# Fitting a nanobody to the helix and strand of a DUF960 protein

The surface covered here is a largely hydrophobic patch where a helix lies beside a β-strand. It belongs to a DUF960 domain-containing protein from Butyricicoccus pullicaecorum, and the binder is a nanobody of 114 residues. Every structure and outcome below is a computer prediction, and none has been measured.

Target sequence: MKPRYITCGIQTTIPPWLQTLLWYMRDSMEVSERDYLQIFHLSCDGDRQRIEHTQEQPEYKHIVTIPGEQPVEVKVYIIEDPDHITMLLADEY

Starting nanobody: QVQLQESGGGLVQAGGSLRLSCAASGSVNPLTVMGWYRQAPGKQREFVAISVARIIFYAGSVKGRFTISRDNAKNTVYLQMNSLEPEDTAVYYCNVDNGTTEYWGQGTQVTVSA

Modelled complex:
């Protein structure tokens, strides 16, 4: 398996359980092909954490809403390169 | 459309155990959120336990006493409740969210006597 990395922004902003969930959402996609860019829009839905996962080609969208102690509002990318995969905040791109 | 069939509630003495089941009709996948909420008289509905993508969350008040599990082949989620206390008395609701629509069971009464 390709090595996986997270940025300092992810480490300080995204709790570990949520990082695990984002990786799992990418890994569990039921699509013909994973795009190099996976987009996660993290938002607050009251006291719940809403996660909207998308890719552009082929088009994919899945939403998970779960309780969270402190929901976060941020956009996260997972970007696949030839020899590694990185999770980063969209503003780190 | 998803229909939910809850079972397993009842009356039990403090320290006892109950196991709740909720079978969902229709397709369930690992990214489907399945879990349990409860509502005691005069209180707001509160989160108890959630299972999604091999990840499990528990409310602090039940951690260590309750165990959620799921059988995706049977589209069923379970709640094993051990060391029950009178404050666990509530109507327990099954909750399923497939990413498009959120479904709730009719609720099952759990009563824990001192």
């Amino acid at each position: 398996m390709k090595p996986r990395y997270i940025t300092c922004g992810i480490q300080t902003t995204i709790p570990p359980w949520l990082q695990t969930l984002l990786w799992y959402m990418r890994d569990s996609m039921e699509v013909s092909e994973r795009d190099y860019l996976q987009i996660f829009h993290l938002s607050c839905d009251g006291d719940r954490q809403r996660i909207e996962h998308t890719q552009e080609q082929p088009e994919y969208k899945h939403i998970v809403t779960i309780p969270g102690e402190q929901p976060v509002e941020v956009k996260v990318y997972i970007i696949e390169d030839p020899d590694h995969i990185t999770m980063l905040l969209a503003d780190e791109y | 459309q998803v229909q939910l069939q809850e079972s397993g509630g009842g009356l039990v003495q403090a320290g006892g155990s109950l196991r709740l089941s909720c079978a969902a009709s229709g397709s369930v996948n690992p990214l489907t959120v399945m879990g349990w909420y409860r509502q005691a008289p005069g209180k707001q509905r509160e989160f108890v336990a959630i299972s999604v993508a091999r990840i499990i969350f528990y409310a602090g008040s039940v951690k260590g006493r309750f165990t959620i599990s799921r059988d995706n082949a049977k589209n069923t989620v379970y709640l094993q409740m051990n060391s029950l206390e009178p404050e666990d008395t509530a109507v327990y609701y099954c909750n399923v969210d497939n990413g498009t629509t959120e479904y709730w069971g009719q609720g099952t009464q759990v009563t824990v006597s001192a």

Residues are numbered sequentially along each chain, not by an antibody scheme. The target's helix presents Trp17, Thr20, Leu21, Tyr24, Met25 and Ser28, and the strand runs from Tyr60 to Pro67.

At the outset, the nanobody's CDR1 rests Pro30 against Tyr24, Leu31 between the helix and His62, and Val33 against Ile66. CDR2 follows the helix, framework Phe47 meets Pro67, and Glu102 of CDR3 forms a salt bridge with the target's Arg48. Each step substitutes nanobody residues in the current lead, the best design so far, and is judged against it.

## CDR3 at the strand, CDR2 at the helix

How would G99M change the interaction with the target? It is predicted to weaken it greatly. Gly99, in CDR3, only grazes the target's Ile63, and with methionine there the nanobody cannot be placed reliably. Glycine takes little room and allows unusual backbone angles, so the loop may need either property. The starting design remains the current lead.

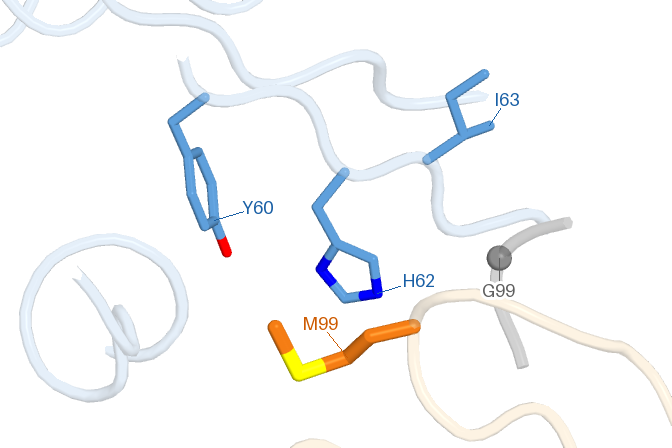
G99M near the target's Tyr60, His62 and Ile63, with the old side chain in gray, the new one in orange and target residues in blue. Throughout, dashed lines are the polar contacts of just the one model drawn; the discussion ignores those that don't recur across predictions.

Is R54P a favourable change for binding? Yes, the prediction is favourable, and this design becomes the current lead. Arg54 in CDR2 hardly reaches the target's Tyr24, whereas proline sits against it. The nanobody also gains a hydrogen bond from the Pro30 backbone to Tyr24 and a contact between its Val52 and the target's Leu21. A compact, rigid ring suits an aromatic neighbour and may steady the loop against the helix.

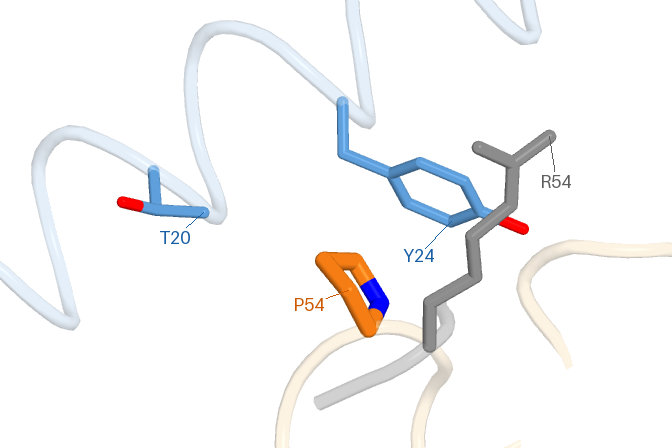
R54P beside the target's Thr20 and Tyr24.

Is A53I+P54M neutral as far as binding goes? No, it is predicted to be highly detrimental. Both new CDR2 side chains touch the target's Tyr24, but the backbone hydrogen bonds that Ala53 and Pro30 make to it disappear, as does Leu31's contact with it. Added bulk may disturb the seating around the tyrosine, though the two substitutions cannot be judged separately.

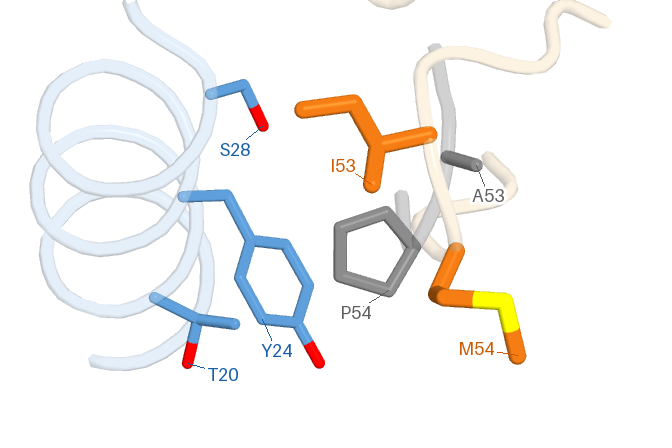
A53I+P54M with the target's Thr20, Tyr24 and Ser28.

Does V52T+I55S leave binding increased, decreased or unchanged? Sharply decreased, by prediction. In CDR2, Val52 leans on the target's Leu21, and Ile55 covers Trp17, Thr20 and Leu21. Their polar replacements only skim the surface, and the contacts from Pro30 to Tyr24 and from Ile50 to Ile66 are lost. Pro54 now reaches Leu21, and Gly99 forms a backbone hydrogen bond with Ile63, but these do not compensate. Together, the two hydroxyl side chains probably make a poor cover for a greasy patch.

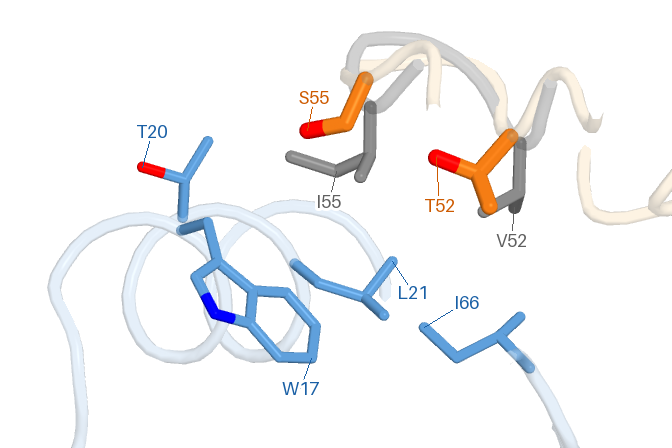
V52T+I55S among the target's Trp17, Thr20, Leu21 and Ile66.

## Around His62 and the neighbouring strand

Is it true that G99F would impair recognition of the target? True, and the predicted impairment is large. Gly99 lightly brushes the target's His62 and Ile63, while phenylalanine presses against both and Val64 too. Elsewhere, Pro30 loses its hydrogen bond to Tyr24, Val33 leaves Ile66 and Val52 leaves Leu21. The ring seems to win local contact by shifting the rest of the nanobody.

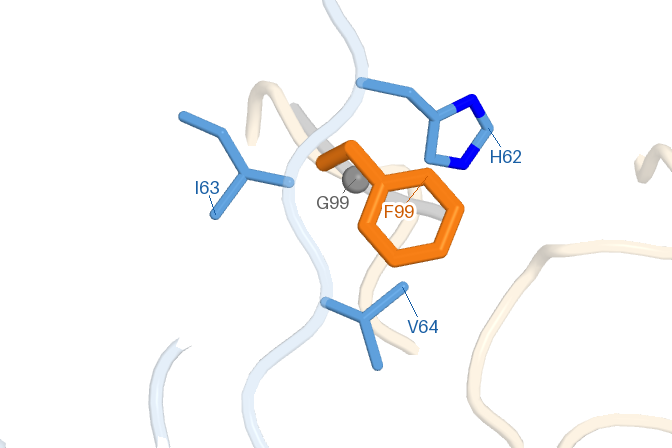
G99F against the target's His62, Ile63 and Val64.

What would L31Y do to the interaction? It is expected to weaken it severely. Leu31 in CDR1 nestles among the target's Tyr24, Met25, Ser28 and His62. Tyrosine keeps three of these partners but loses Met25. A flat ring with a polar tip may fit this recess less well than a branched aliphatic chain.

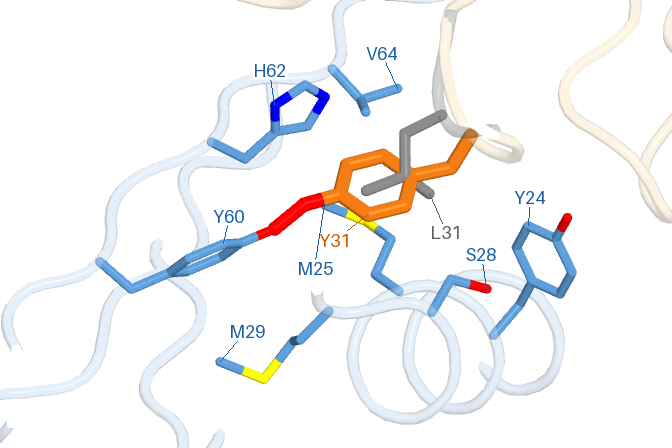
L31Y among target residues including Tyr24, Met25, Ser28 and His62.

Would F57W+G99M be a favourable change? No, it is predicted to be very unfavourable. Phe57 in CDR2 lies against the target's Trp17 and Ile66, and Gly99 borders His62 and Ile63, but the doubly substituted nanobody finds no dependable position. G99M had this effect alone in the starting design, so little can be concluded about tryptophan at 57.

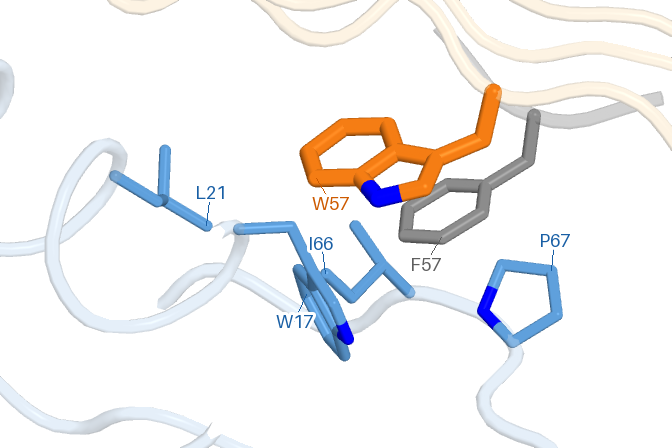
F57W beside the target's Trp17, Leu21, Ile66 and Pro67.

Is L31F a neutral substitution? No, the model finds it strongly detrimental. Phenylalanine retains all four of leucine's target partners, Tyr24, Met25, Ser28 and His62, yet the neighbouring Pro30 loses its hydrogen bond to Tyr24. Since both aromatic replacements fare badly, ring size or shape is a likelier problem than tyrosine's hydroxyl.

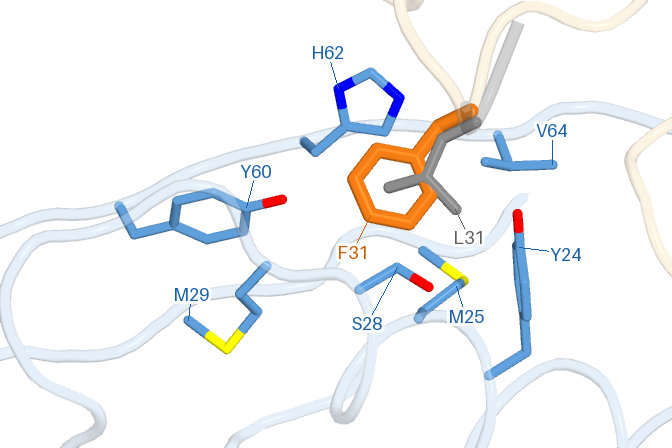
L31F with nearby target residues including Tyr24, Met25, Ser28 and His62.

With L31Y+G99R, does binding rise, fall or stay level? It is predicted to fall steeply. Leu31 gives up its place between the helix and the target's His62, and a long cation replaces the glycine beside the strand. No trustworthy arrangement emerges, so there are no new contacts to read. L31Y is already costly alone, which leaves arginine's share unknown.

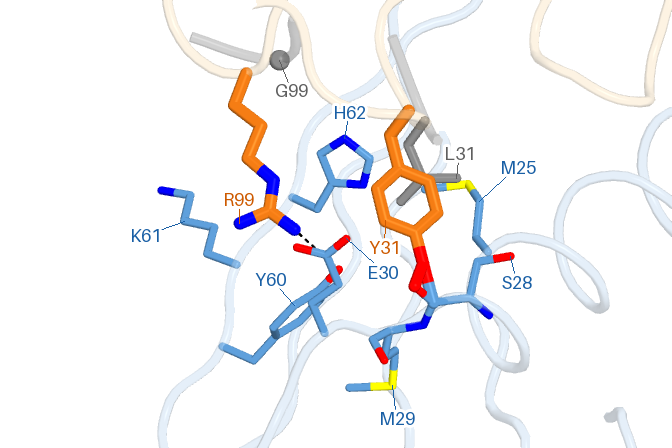
L31Y+G99R near target residues including Met25, Ser28, Tyr60 and His62.

Is it fair to say that G99E would impair recognition? Yes, predicted recognition suffers greatly. Glutamate lies against the target's His62 and hydrogen bonds to it, which is more than glycine offers, but the bond from Pro30 to Tyr24 is lost. Flexible hydrophobic, aromatic and acidic side chains have now each done poorly here, suggesting that the position needs glycine's small size or backbone freedom.

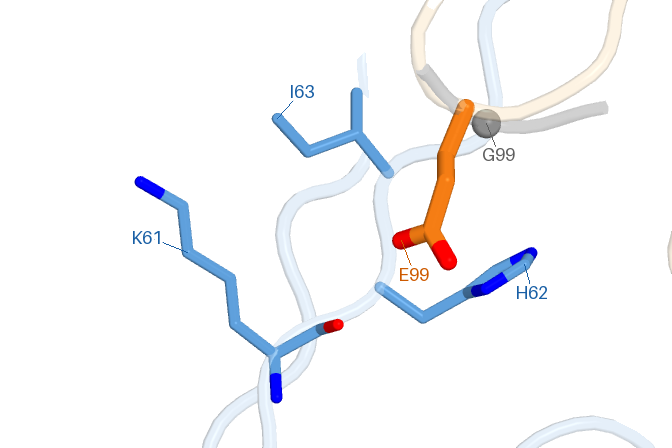
G99E beside the target's Lys61, His62 and Ile63.

## Along the helix face

How would A53Q+N98F affect the interaction? It would weaken it, according to the model. Gln53 trades alanine's backbone hydrogen bond to the target's Tyr24 for a packing contact, and Pro30 makes the same trade. In CDR3, Phe98 stays as marginal to His62 as asparagine is. The lost bonds offer a plausible explanation, but neither substitution is tested alone.

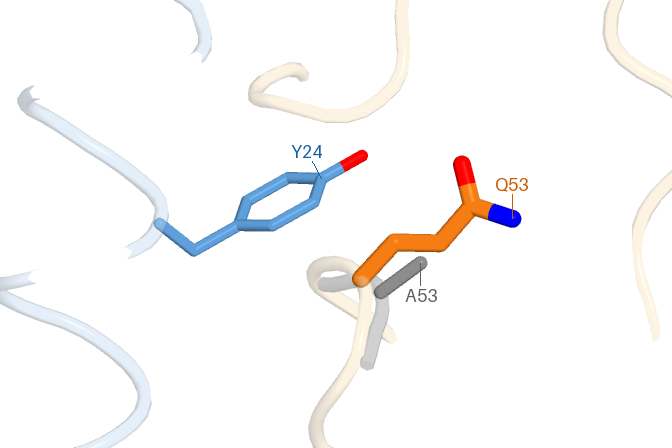
A53Q next to the target's Tyr24.

Does A53G+I55V favour binding? Yes, it is predicted to, and the pair is carried into the current lead. Gly53 loses alanine's hydrogen bond and only brushes the target's Tyr24. Val55 keeps Leu21 but lets go of Trp17 and Thr20, while Pro54 gains contact with Thr20. These mostly lost contacts do not readily explain the improvement. Smaller residues may let CDR2 settle more comfortably, and the credit belongs to the pair.

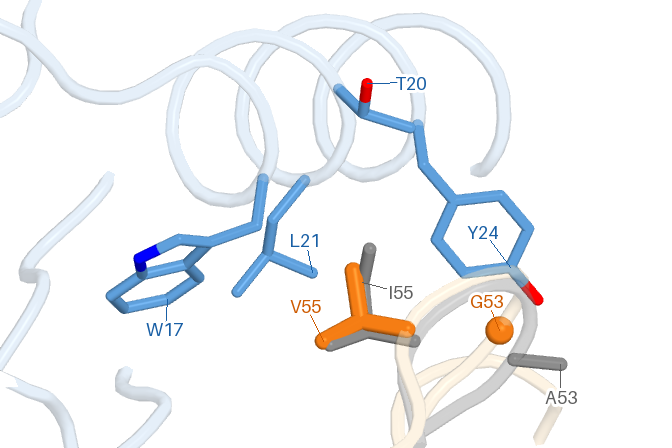
A53G+I55V along the target's Trp17, Thr20, Leu21 and Tyr24.

Is F57L neutral for binding? No, it is predicted to be beneficial, and it joins the current lead. Leucine lies against the target's Trp17 just as phenylalanine does, and the nanobody's Val55 now reaches Thr20. A smaller hydrophobic side chain may preserve the tryptophan contact while letting the loop approach the helix more closely.

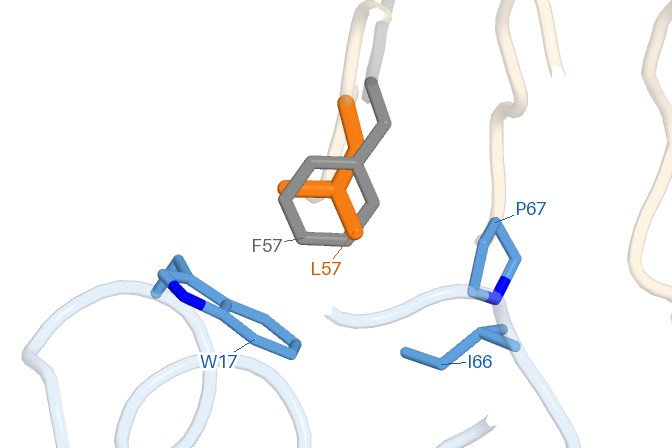
F57L near the target's Trp17, Ile66 and Pro67.

Should V55S count as increasing binding, decreasing it or leaving it unchanged? It brings a large predicted decrease. Serine hydrogen bonds to the backbone of the target's Trp17 but abandons valine's contacts with Thr20 and Leu21. Pro30's hydrogen bond to Tyr24 gives way to simple packing, and Leu31 leaves Ser28. A new salt bridge from the nanobody's Asp97 to Arg48 does not make up the difference. This isolated substitution suggests that position 55 needs a nonpolar side chain.

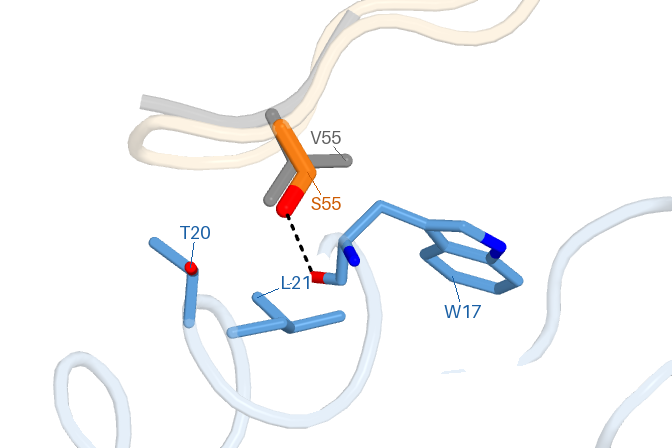
V55S beside the target's Trp17, Thr20 and Leu21.

Would G53W impair recognition of the target? Yes, severely in the prediction. Tryptophan rests against the target's Tyr24, which glycine scarcely meets, but Pro54 loses Thr20. The bulky ring may prop CDR2 away from the helix, consistent with the poorer designs carrying isoleucine or glutamine here.

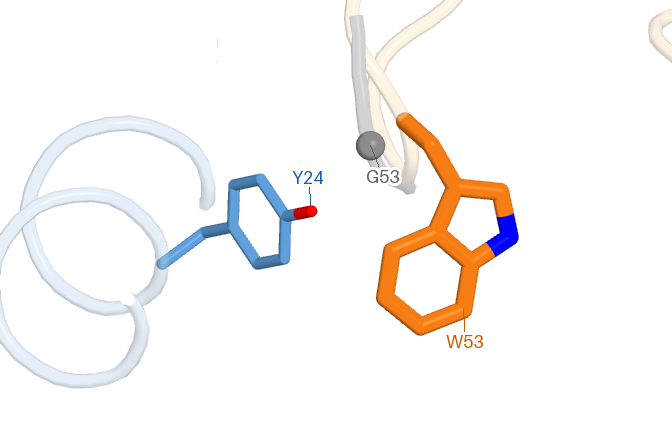
G53W against the target's Tyr24.

## The edges and floor of the patch

How would L57Y alter the interaction? The model expects it to weaken. Leu57 touches the target's Trp17, whereas tyrosine lies against Pro67 and Gly68 instead. Leaving the tryptophan probably costs more than the new contacts repay. Phenylalanine also trails leucine despite touching Trp17, so an aliphatic shape seems to suit this edge.

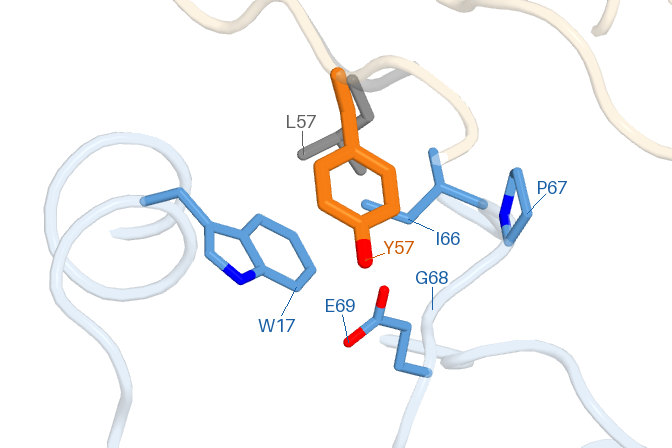
L57Y near target residues including Trp17, Pro67 and Gly68.

Is N29Y favourable for binding? It is predicted to be about neutral, neither helpful nor harmful, so the current lead keeps asparagine. Asn29 in CDR1 only skirts the target's His62, and tyrosine makes no consistent contact. The position probably lies far enough out to accept a ring without benefiting from it.

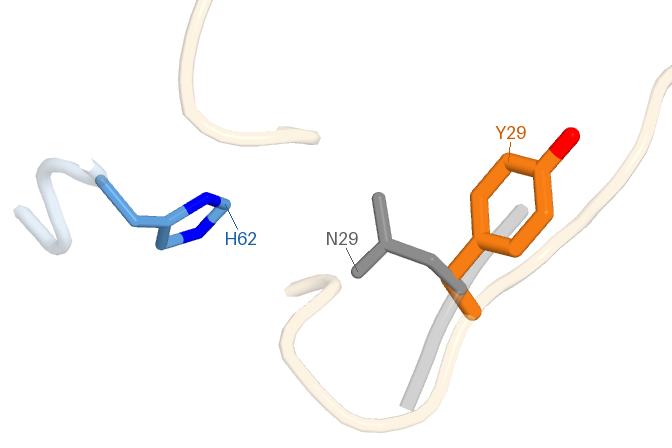
N29Y near the target's His62.

Is V52F+G53W a neutral change? No, predicted binding is far worse. Phe52 extends valine's contact with the target's Leu21 to Met25 and Val64, Trp53 meets Tyr24, and Val55 picks up Trp17. However, Pro54 again loses Thr20. G53W alone produces that loss and a large setback, so phenylalanine at 52 fails to rescue it, and its own effect remains unknown.

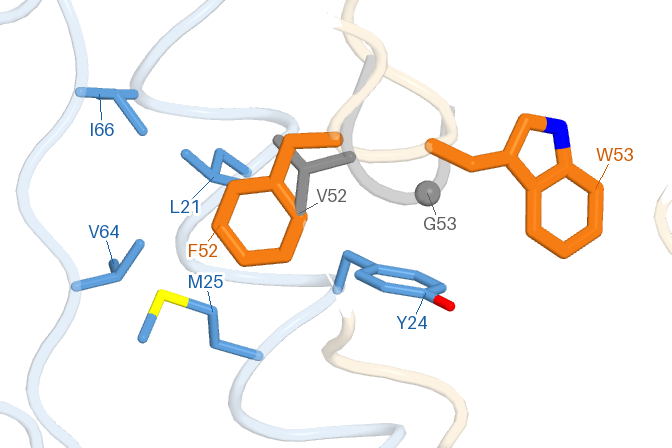
V52F+G53W among the target's Leu21, Tyr24, Met25, Val64 and Ile66.

## What this target wants from a binder

The best design carries A53G+R54P+I55V+F57L, all in CDR2. It is predicted to bind far better than the starting nanobody, and its interface is modelled with confidence.

Final sequence: QVQLQESGGGLVQAGGSLRLSCAASGSVNPLTVMGWYRQAPGKQREFVAISVGPVILYAGSVKGRFTISRDNAKNTVYLQMNSLEPEDTAVYYCNVDNGTTEYWGQGTQVTVSA

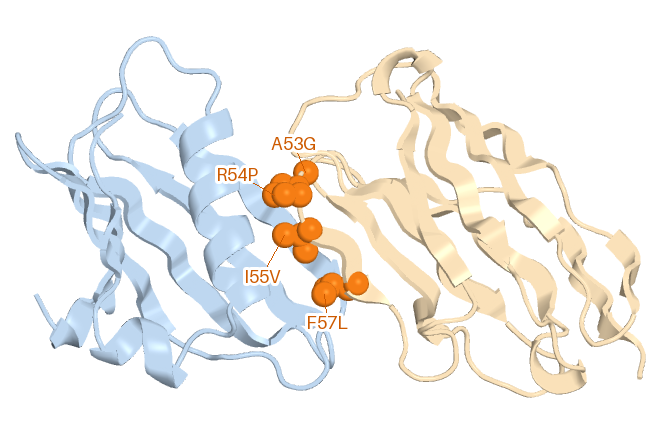
The final complex, with the target in pale blue, the nanobody in pale orange and the side chains that differ from the start as orange spheres.

The predictions favor compact, nonpolar side chains along the helix. On the nanobody, that means leucine at 31 among the target's Tyr24, Met25, Ser28 and His62, proline at 54 against Thr20 and Tyr24, valine at 55 over Thr20 and Leu21, and leucine at 57 beside Trp17. Val52 also covers Leu21, though it is never varied alone. Glycine is favored at 99 and, in combination with Val55, at 53.

The Pro30 backbone hydrogen bond to Tyr24 appears worth preserving, since many poorer designs lose it. The nanobody's Val33, Phe47 and Ile50 cover the target's Ile66 and Pro67, and Glu102 pairs with Arg48, although no step tests these positions.

The predictions argue against aromatic rings at 31 and 57, bulk at 53, serine at 55 and large side chains at 99. On this surface, an extra contact or hydrogen bond seldom appears to pay when it disturbs the existing fit against the helix.